# Substitutions in an antibody Fv modelled against a Bacteroidota MoaD/ThiS family protein

The surface covered by this antibody Fv was a partly hydrophobic patch of β-strands and adjoining loops on a MoaD/ThiS family protein from Bacteroidota, running from the start of a helix to the C-terminal tail. All structures and binding outcomes described here were computed, not measured.

Target sequence: MTITVLMFGRIAELTGAQRQTLHDIPDTNRLQQHVTQMYPDMANLTYSIAVNTVMIRENTALTDGDTIALMPPFSGG

Starting Fv: VH: QVQLQQPGAEVVKPGASVRLSCKASGYDFTMYFMNWVKQRPGQGLEWIGNILPAVSLINHNEKFKSKATLTADTSSSTAYMQLSSLTSDDSAVYYCARLDMDEDALDYWGQGTTLTVSS VL: DVQMTQSPASLSVSVGETVTITCRASENINGTLAWYQQKQGKSPQLLVYAASNLAAGVPSRFSGSGSGTQYSLKINSLQSEDFGSYYCQHADQQSLTFGSGTKLEIK

Folding the sequences together gives this model.
């Protein structure tokens, strides 16, 4: 099970990548844990998540071929 | 250099539809929200909506949700806005503008397309 | 949902004067405010982002300030090329709102 993660704005600067392919991440809570483990500074950053075309606000299951967008916080720049 | 190219003018009849274009160059088109802004003669700026082409994420001003359809063609780096059921109220200049997500601001603007709805 | 109240609607001033334009948000926008200049017949151009940061190439006679719900654009020693319309703007990831604009005219 493979997903594509797109990282925008200052997230891309912090992680050093605009795009990352991840394997065997079953939901968005696990995605956030994985991202924080790889990039500890992400733990201090509030960001928004979209799965495919939809902004999500709760833990969301992921399936093979999903595209996830990690976007910077919208307030206070 | 970032550029947003728009046709200068469009003339259409009432009741028709029109598709306005915004061709981007000089940056990764898929990774920025493209915004559409309406300005009637002598009036202020009205935000219509935007699209993030990488994931086809679309947001609308509720006022325009049934009027405007936003799409993007990543192979040509072109954003499109289709306006339906045109009336004289739709006669305006329409701008495309790129949003920088870190600045939360429209840092580059197209020249605008002047749409005239005329019989 | 954030509403932007911009004042004044118009202002007649002479070259060399100092001008202040204000923008009030209906709720705390935490400095997420931009200012644009639009000269007649031209596209808007970004002047200030994040309340106080000058965009590239903007003259130092422009300055932005404010926090919370109250924001200002100040133009010191106004030049002839500064006449036109000015707009504030707030954005979040789902919406974008402009102020109603301020027309700056030569006296």
């Amino acid at each position: 099970m493979t997903i594509t993660v797109l990282m925008f704005g200052r997230i891309a600067e912090l992680t050093g990548a605009q795009r990352q392919t991840l394997h065997d991440i079953p939901d968005t809570n696990r995605l956030q844990q994985h991202v924080t483990q790889m990039y500890p500074d992400m733990a201090n950053l509030t960001y928004s998540i979209a799965v495919n075309t939809v902004m999500i606000r709760e833990n969301t299951a992921l399936t093979d071929g999903d595209t996830i967008a990690l976007m910077p916080p919208f307030s206070g720049g | 250099q970032v550029q947003l190219q728009q046709p200068g003018a469009e003339v259409v009849k009432p009741g028709a539809s029109v598709r306005l274009s915004c061709k981007a160059s000089g940056y990764d088109f898929t990774m920025y929200f493209m915004n559409w802004v309406k300005q009637r003669p002598g009036q202020g700026l009205e935000w219509i909506g935007n699209i993030l082409p990488a994931v086809s994420l679309i947001n609308h001003n509720e006022k325009f949700k049934s009027k405007a359809t936003l799409t993007a063609d990543t192979s040509s780096s072109t954003a499109y806005m289709q306006l339906s059921s045109l009336t004289s109220d739709d006669s305006a200049v329409y701008y495309c503008a790129r949003l920088d997500m870190d600045e939360d601001a429209l840092d580059y603007w197209g020249q605008g397309t002047t749409l005239t709805v005329s019989s | 949902d954030v509403q932007m109240t911009q004042s004044p609607a118009s202002l007649s001033v002479s070259v060399g004067e100092t001008v202040t334009i204000t923008c009030r948000a209906s709720e705390n926008i935490n400095g997420t405010l931009a200012w644009y200049q639009q000269k007649q017949g031209k596209s808007p151009q970004l002047l200030v982002y994040a309340a106080s940061n000058l965009a590239a190439g903007v003259p130092s006679r422009f300055s932005g300030s404010g926090s919370g719900t109250q924001y200002s654009l100040k133009i010191n020693s106004l030049q002839s090329e500064d006449f036109g319309s000015y707009y504030c703007q707030h954005a979040d990831q789902q919406s974008l709102t402009f102020g109603s604009g301020t027309k700056l005219e030569i006296k």

Numbering is sequential along each chain and follows no antibody scheme. Binder residues carry HC (heavy chain) or LC (light chain), and unprefixed residues belong to the target. Each variant was built from and compared with the incumbent, the best design up to that point.

In the starting model, HC Met31, HC Leu52 and HC Met101 gathered around Phe8, while HC Phe33, HC Leu57 and HC Met101 covered Met71. HC Asp102 paired with Arg10. HC Asp104 and LC Gln93 lay against Phe74, and CDR-L1 met the tail at Ser75 and Gly76.

## 1. CDR-H2, CDR-H3 and CDR-L1

HC L52R + HC D102S + LC N30Y greatly reduced predicted binding. No reliable pose emerged, so the new contacts were unknown. Arginine put a charge where HC Leu52 had covered Phe8, serine could not reproduce the salt bridge from HC Asp102 to Arg10, and tyrosine added bulk near Gly76. Any of these could have contributed.

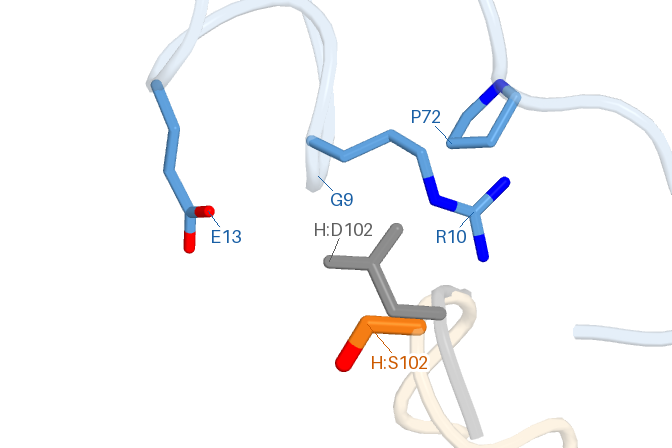
HC D102S laid onto the incumbent's pose near Gly9, Arg10 and Glu13, with the old side chain gray, the new one orange and target residues blue. Dashes in these pictures mark polar contacts in a single prediction; the discussion ignores those that don't recur across predictions.

## 2. CDR-H2, CDR-L1 and CDR-L3

With HC A54W + LC T32I + LC Q93I, predicted binding was again sharply reduced, and the complex could not be modelled with confidence. HC Ala54 had only grazed Leu6 and Phe8, where tryptophan may have been too large. The isoleucines lacked the polar side chains of LC Thr32 and LC Gln93, which had hydrogen-bonded to the Gly76 backbone and Ser48, respectively.

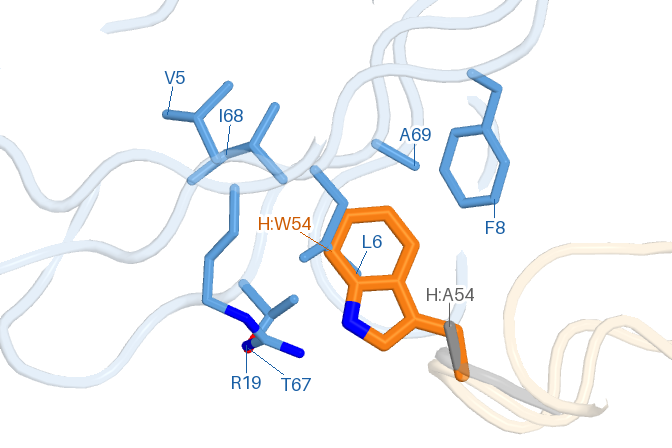
HC A54W laid onto the incumbent's pose beside Leu6, Phe8 and Ala69.

## 3. CDR-H2

HC S56G improved predicted binding and became the incumbent. Serine and glycine both only brushed Thr53, so direct contacts did not explain the gain. Glycine tolerates backbone angles that other residues disfavor and may have eased the turn of CDR-H2.

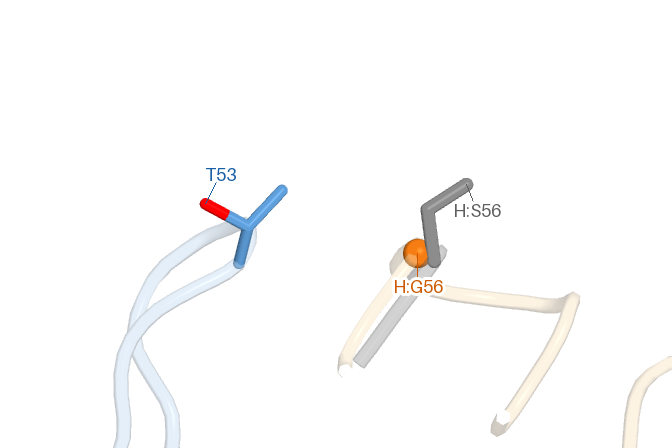
HC S56G beside Thr53.

## 4. CDR-H2, CDR-H3 and CDR-L1

Predicted binding was reduced by HC L52I + HC D102N + LC G31L. HC Ile52 still covered Phe8, whereas LC Leu31 lost glycine's faint contact with Gly76. HC Asn102 kept the hydrogen bond to the Arg10 backbone and replaced an unfavorable approach of like charges at Glu13 with a hydrogen bond. However, it gave up the Arg10 salt bridge, which may have been worth more.

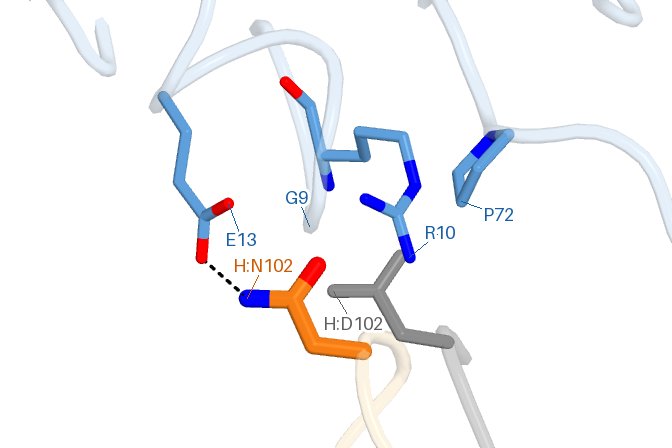
HC D102N with Gly9, Arg10, Glu13 and Pro72.

## 5. CDR-H2, CDR-L1 and CDR-L3

The combination HC A54M + LC N30S + LC A91G reduced predicted binding. HC Met54 packed against Leu6 more fully than alanine had, but LC Ser30 no longer reached Gly76, and LC Gly91 lacked the methyl group that had rested on Phe74. HC Leu99 also left Phe74, and LC Gln93 lost its bond to Ser48. Poorer coverage of the Phe74 ring was one plausible cost.

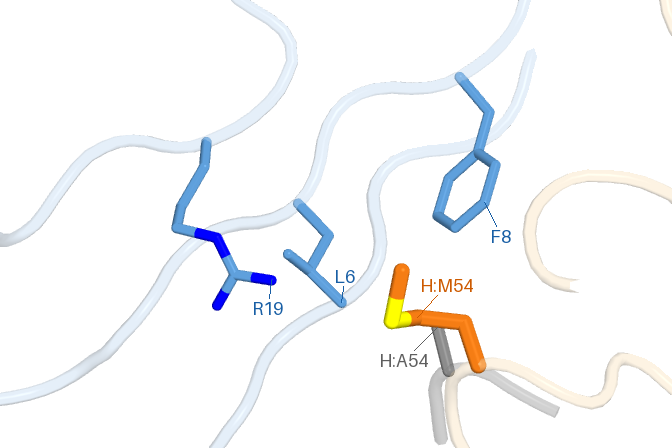
HC A54M with Leu6, Phe8 and Arg19.

## 6. CDR-H2 and CDR-L1

For HC A54L + HC G56H + LC N30T, predicted binding was reduced. HC Leu54 turned alanine's light touch on Leu6 and Phe8 into packing, while HC His56 and LC Thr30 remained marginal to Thr53 and Gly76, respectively. The contacts offered no clear cause, although the variant did remove the glycine favored in variant 3.

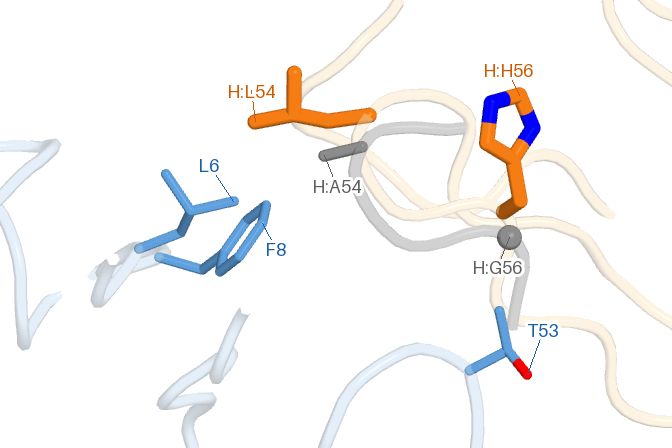
HC A54L and HC G56H with Leu6, Phe8 and Thr53.

## 7. CDR-H2 and CDR-L1

A large reduction in predicted binding followed HC L52F + HC L57F + LC T32N, which gave no dependable pose. HC Leu52 had fitted against Phe8, HC Leu57 against Met55 and Met71, and LC Thr32 against Ser75. Rigid aromatic rings may have overfilled the space available to CDR-H2, but their effect was not separated from that of the asparagine.

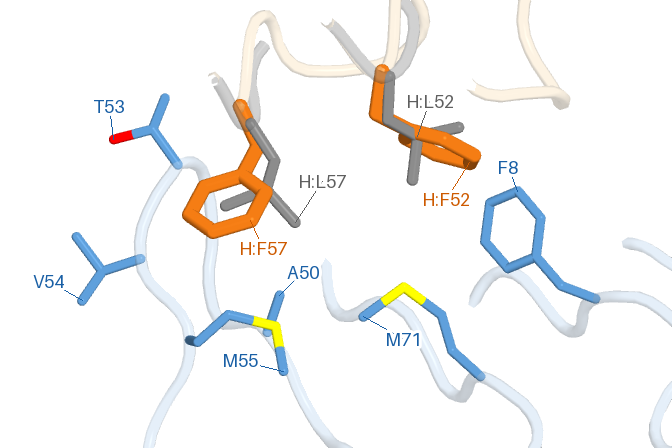
HC L52F and HC L57F laid onto the incumbent's pose near Phe8, Met55 and Met71.

## 8. CDR-L2 and CDR-L3

LC A50Y + LC A91G + LC D92V reduced predicted binding. LC Tyr50 lost alanine's slight contact with Gly76. LC Val92 packed on Phe74, which aspartate had only skimmed, and LC Gln94 joined it, but LC Gly91, HC Leu99 and HC Asp104 all left the ring. LC Gln93 exchanged its bond to Ser48 for one to the Pro72 backbone. The new contacts apparently did not compensate for those displaced.

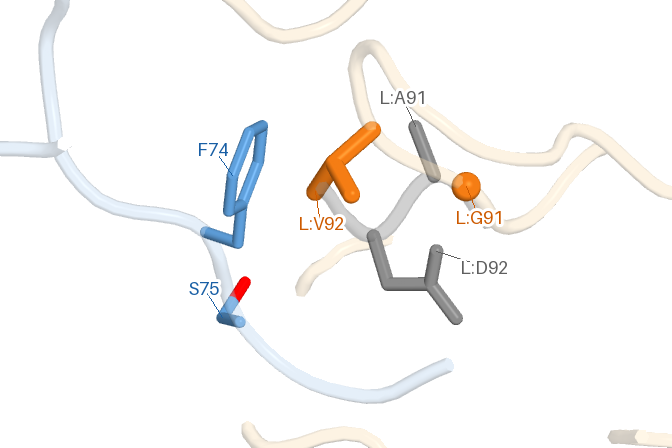
LC A91G and LC D92V with Phe74 and Ser75.

## 9. CDR-L1

LC N30S alone left predicted binding essentially unchanged, and the incumbent was kept. Asparagine had scarcely reached Gly76, and serine made no consistent contact. This peripheral interaction seemed dispensable, which suggested that the loss in variant 5 came from the other substitutions.

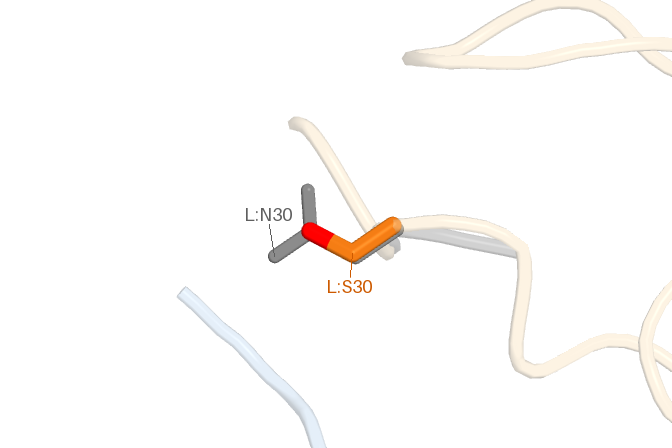
LC N30S, with no target residue close enough to be drawn.

## 10. CDR-H3

The single substitution HC D102F greatly reduced predicted binding. Phenylalanine lay against Gly9 and Glu13, but the salt bridge to Arg10 and the hydrogen bond to its backbone were gone. Contacts gained elsewhere, including HC Val55 on Thr67, did not make up the deficit. A carboxylate can engage both an arginine side chain and the exposed amides at the start of a helix, which probably explained the preference for aspartate.

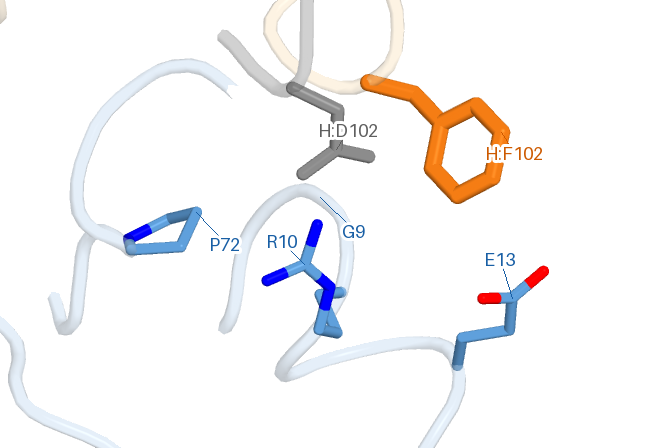
HC D102F with Gly9, Arg10, Glu13 and Pro72.

## 11. CDR-H2

On its own, HC A54L reduced predicted binding. As in variant 6, leucine packed against Leu6 and Phe8, which alanine had merely grazed, so more hydrophobic contact did not make a better design. Crowding was a possible reason, consistent with the tryptophan and methionine variants at this position.

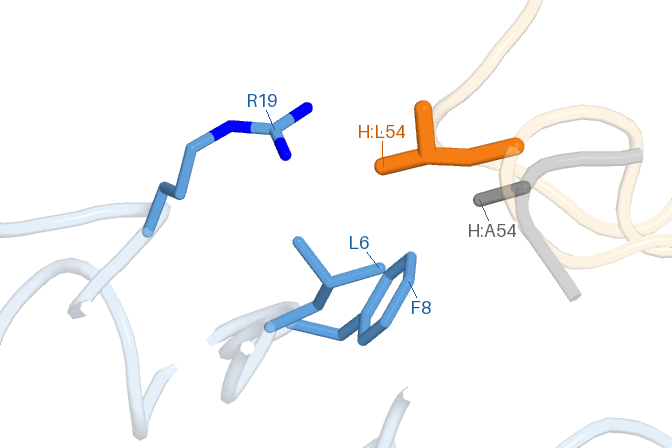
HC A54L with Leu6, Phe8 and Arg19.

## 12. CDR-H2, CDR-L2 and CDR-L3

Under HC L52M + LC A50S + LC Q93M, predicted binding was greatly reduced. HC Met52 stayed on Phe8, and LC Ser50 shifted a weak contact from Gly76 to Ser75. LC Met93 kept Phe74 and reached Met55 but could not replace glutamine's hydrogen bond to Ser48. That loss may have mattered, though the contacts did not account for so large a drop.

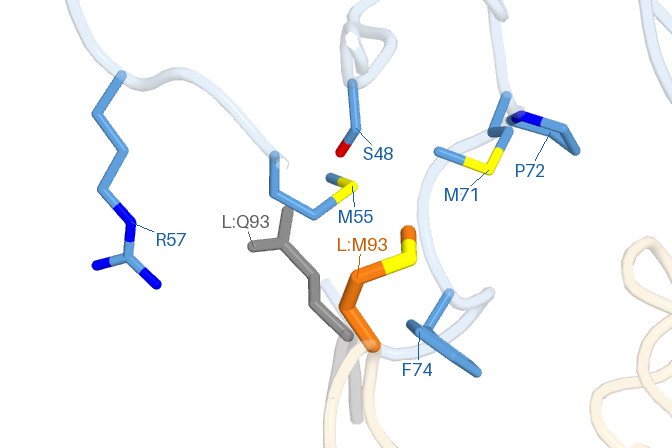
LC Q93M with Ser48, Met55, Met71 and Phe74.

## 13. CDR-H1, CDR-H2 and CDR-L3

HC M31Y + HC V55F + LC Q94T left predicted binding about the same and was not adopted. HC Tyr31 retained Phe8 and hydrogen-bonded to the Gln18 backbone. HC Phe55 spread over a patch that valine had barely reached, including Leu6, Thr53 and Ala69, and LC Thr94 grazed Met55 instead of Arg57. Meanwhile, HC Phe33 and HC Leu57 left Met71, and the latter also left Met55. Gains at the edge may have been cancelled by losses at the center.

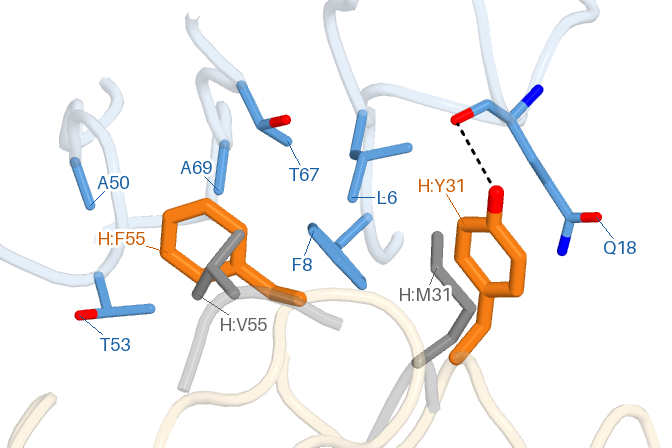
HC M31Y and HC V55F with Leu6, Phe8, Gln18, Thr53 and Ala69.

## 14. CDR-H1, CDR-L1 and CDR-L3

Predicted binding was reduced with HC F33S + LC N30D + LC D92Y. None of the new side chains held a stable target contact. Serine removed the ring that had covered Met71, the light touches on Gly76 and Phe74 disappeared, and LC Gln93 lost its bond to Ser48. Shrinking HC Phe33 may have left a gap at the interface or loosened neighboring loops.

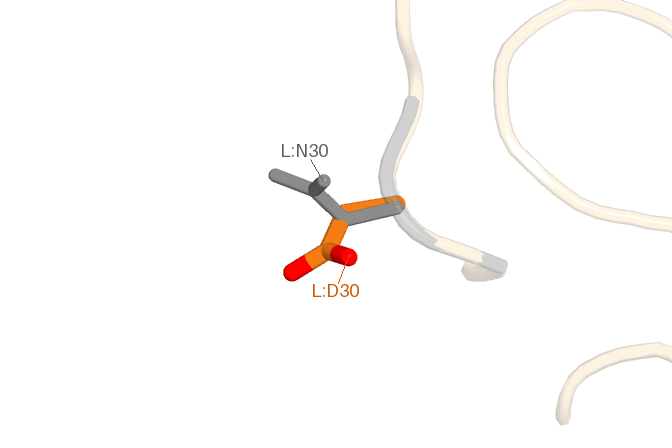
LC N30D, with no target residue near enough to be shown.

## 15. CDR-L1 and CDR-L3

LC N30D + LC G31N + LC Q93Y reduced predicted binding. CDR-L1 engaged the tail more closely, with LC Asp30 bonding backbone to backbone with Gly77 and LC Asn31 packing on Gly76. LC Tyr93 replaced glutamine's Ser48 bond and Phe74 contact with packing on Ser48 and Met71 and a bond to the Pro72 backbone. HC Leu57 left Met71, and HC Leu99 left Phe74. Bonds to a flexible tail may have repaid little of that loss.

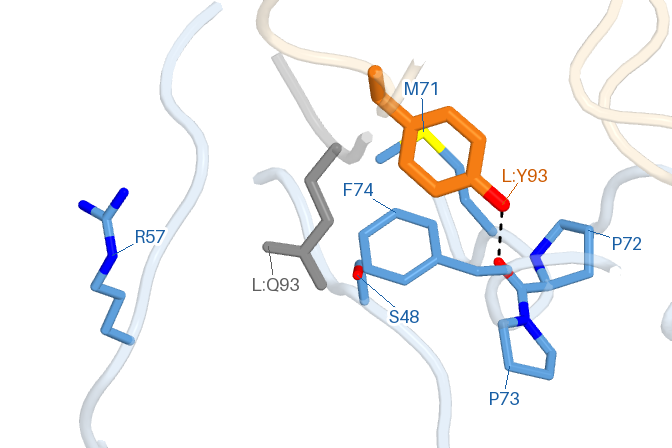
LC Q93Y with Ser48, Met71, Pro72 and Phe74.

## 16. CDR-H2 and CDR-L3

HC L57M + LC D92T + LC Q94E improved predicted binding, and all three substitutions were carried forward. HC Met57 kept leucine's contact with Met55 but not with Met71. LC Thr92 packed on Phe74 more closely than aspartate had, and LC Glu94 lay against Met55, bringing an acid to a position that had grazed Arg57. LC Gln93 gained a bond to the Pro72 backbone. The better CDR-L3 fit may have outweighed the departure of HC Phe33 from Met71 and HC Leu99 from Phe74.

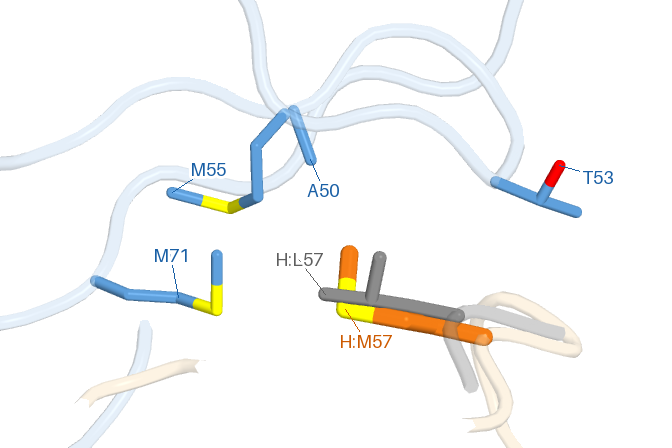
HC L57M with Ala50, Thr53, Met55 and Met71.

## 17. CDR-H3, CDR-L1 and CDR-L3

With HC D104G + LC T32D + LC Q93Y, predicted binding improved, and the variant became the incumbent. LC Tyr93 lost glutamine's Ser48 hydrogen bond but kept the one to the Pro72 backbone, and its ring spanned Ser48, Met55, Met71, Pro72 and Phe74. HC Gly104 largely withdrew from Phe74, while LC Asp32 stayed on it and released Ser75. HC Asp102 traded a bond from its own backbone to Arg10 for one to the Ser75 backbone.

Because the same tyrosine had appeared in variant 15, its value probably depended on its surroundings. Removing the HC Asp104 side chain may have let Phe74 settle differently, but no substitution was isolated.

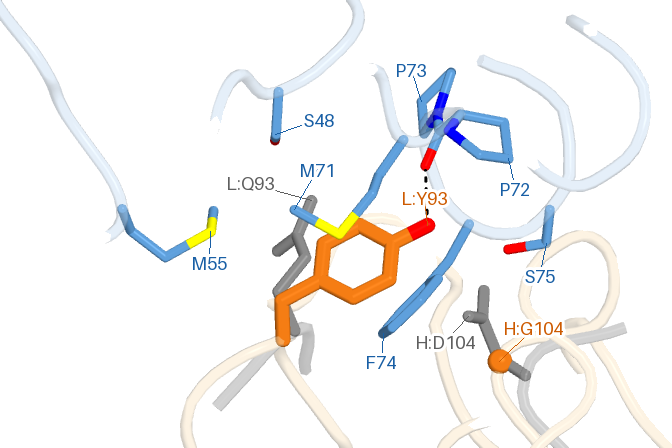
LC Q93Y and HC D104G with Ser48, Met55, Met71, Pro72 and Phe74.

## 18. CDR-H1, CDR-H3 and CDR-L1

HC D28E + HC D102T + LC D32L greatly reduced predicted binding. HC Glu28 lost a faint contact with Gln18, and LC Leu32 remained on Phe74. HC Thr102 preserved the backbone bond to Ser75 but lost all contact with Gly9 and Arg10, and HC Met101 left Pro72. In light of variant 10, losing the Arg10 pairing was the likeliest cause.

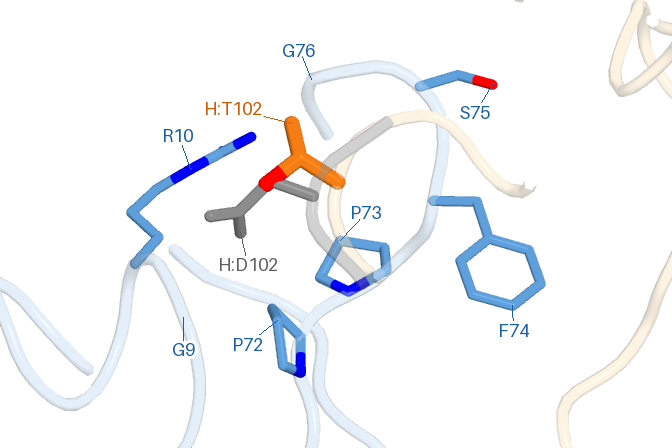
HC D102T with Gly9, Arg10, Pro72 and Ser75.

## The final design and what the target favors

Variant 17 was the best design, with a confidently modelled interface and greatly improved predicted binding relative to the start. It carried HC S56G + HC L57M + HC D104G and LC T32D + LC D92T + LC Q93Y + LC Q94E.

Final Fv: VH: QVQLQQPGAEVVKPGASVRLSCKASGYDFTMYFMNWVKQRPGQGLEWIGNILPAVGMINHNEKFKSKATLTADTSSSTAYMQLSSLTSDDSAVYYCARLDMDEGALDYWGQGTTLTVSS VL: DVQMTQSPASLSVSVGETVTITCRASENINGDLAWYQQKQGKSPQLLVYAASNLAAGVPSRFSGSGSGTQYSLKINSLQSEDFGSYYCQHATYESLTFGSGTKLEIK

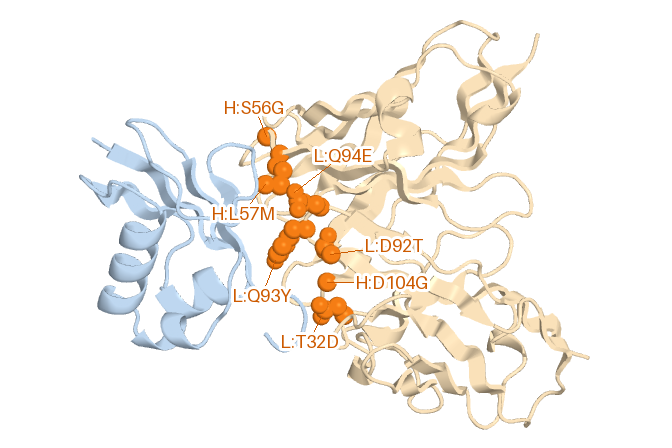
The final complex, with the target pale blue, the binder pale orange and side chains that differ from the start as orange spheres.

The predictions most clearly favored aspartate at HC 102, engaging both the side chain and backbone of Arg10. Every variant that replaced it fared worse. They also favored aliphatic side chains over the hydrophobic patch: HC Met31, HC Leu52, HC Val55 and HC Met101 around Phe8, HC Met101 on Met71 and Pro72, HC Met57 on Met55, and HC Leu99 on Phe74. In the final context, LC Tyr93 supplied a broad ring and a hydrogen bond to the Pro72 backbone, and LC Glu94 formed a salt bridge with Arg57, although neither was tested alone.

Small residues were preferred in CDR-H2, with alanine at HC 54 and glycine at HC 56. The predictions argued against removing the acid at HC 102 or enlarging HC 54 and, less directly, against replacing HC Leu52 or shrinking HC Phe33 or LC Ala91. Extra contacts at the edge of the patch or the tip of the tail brought no predicted benefit when packing on Met55, Met71 or Phe74 was lost alongside them.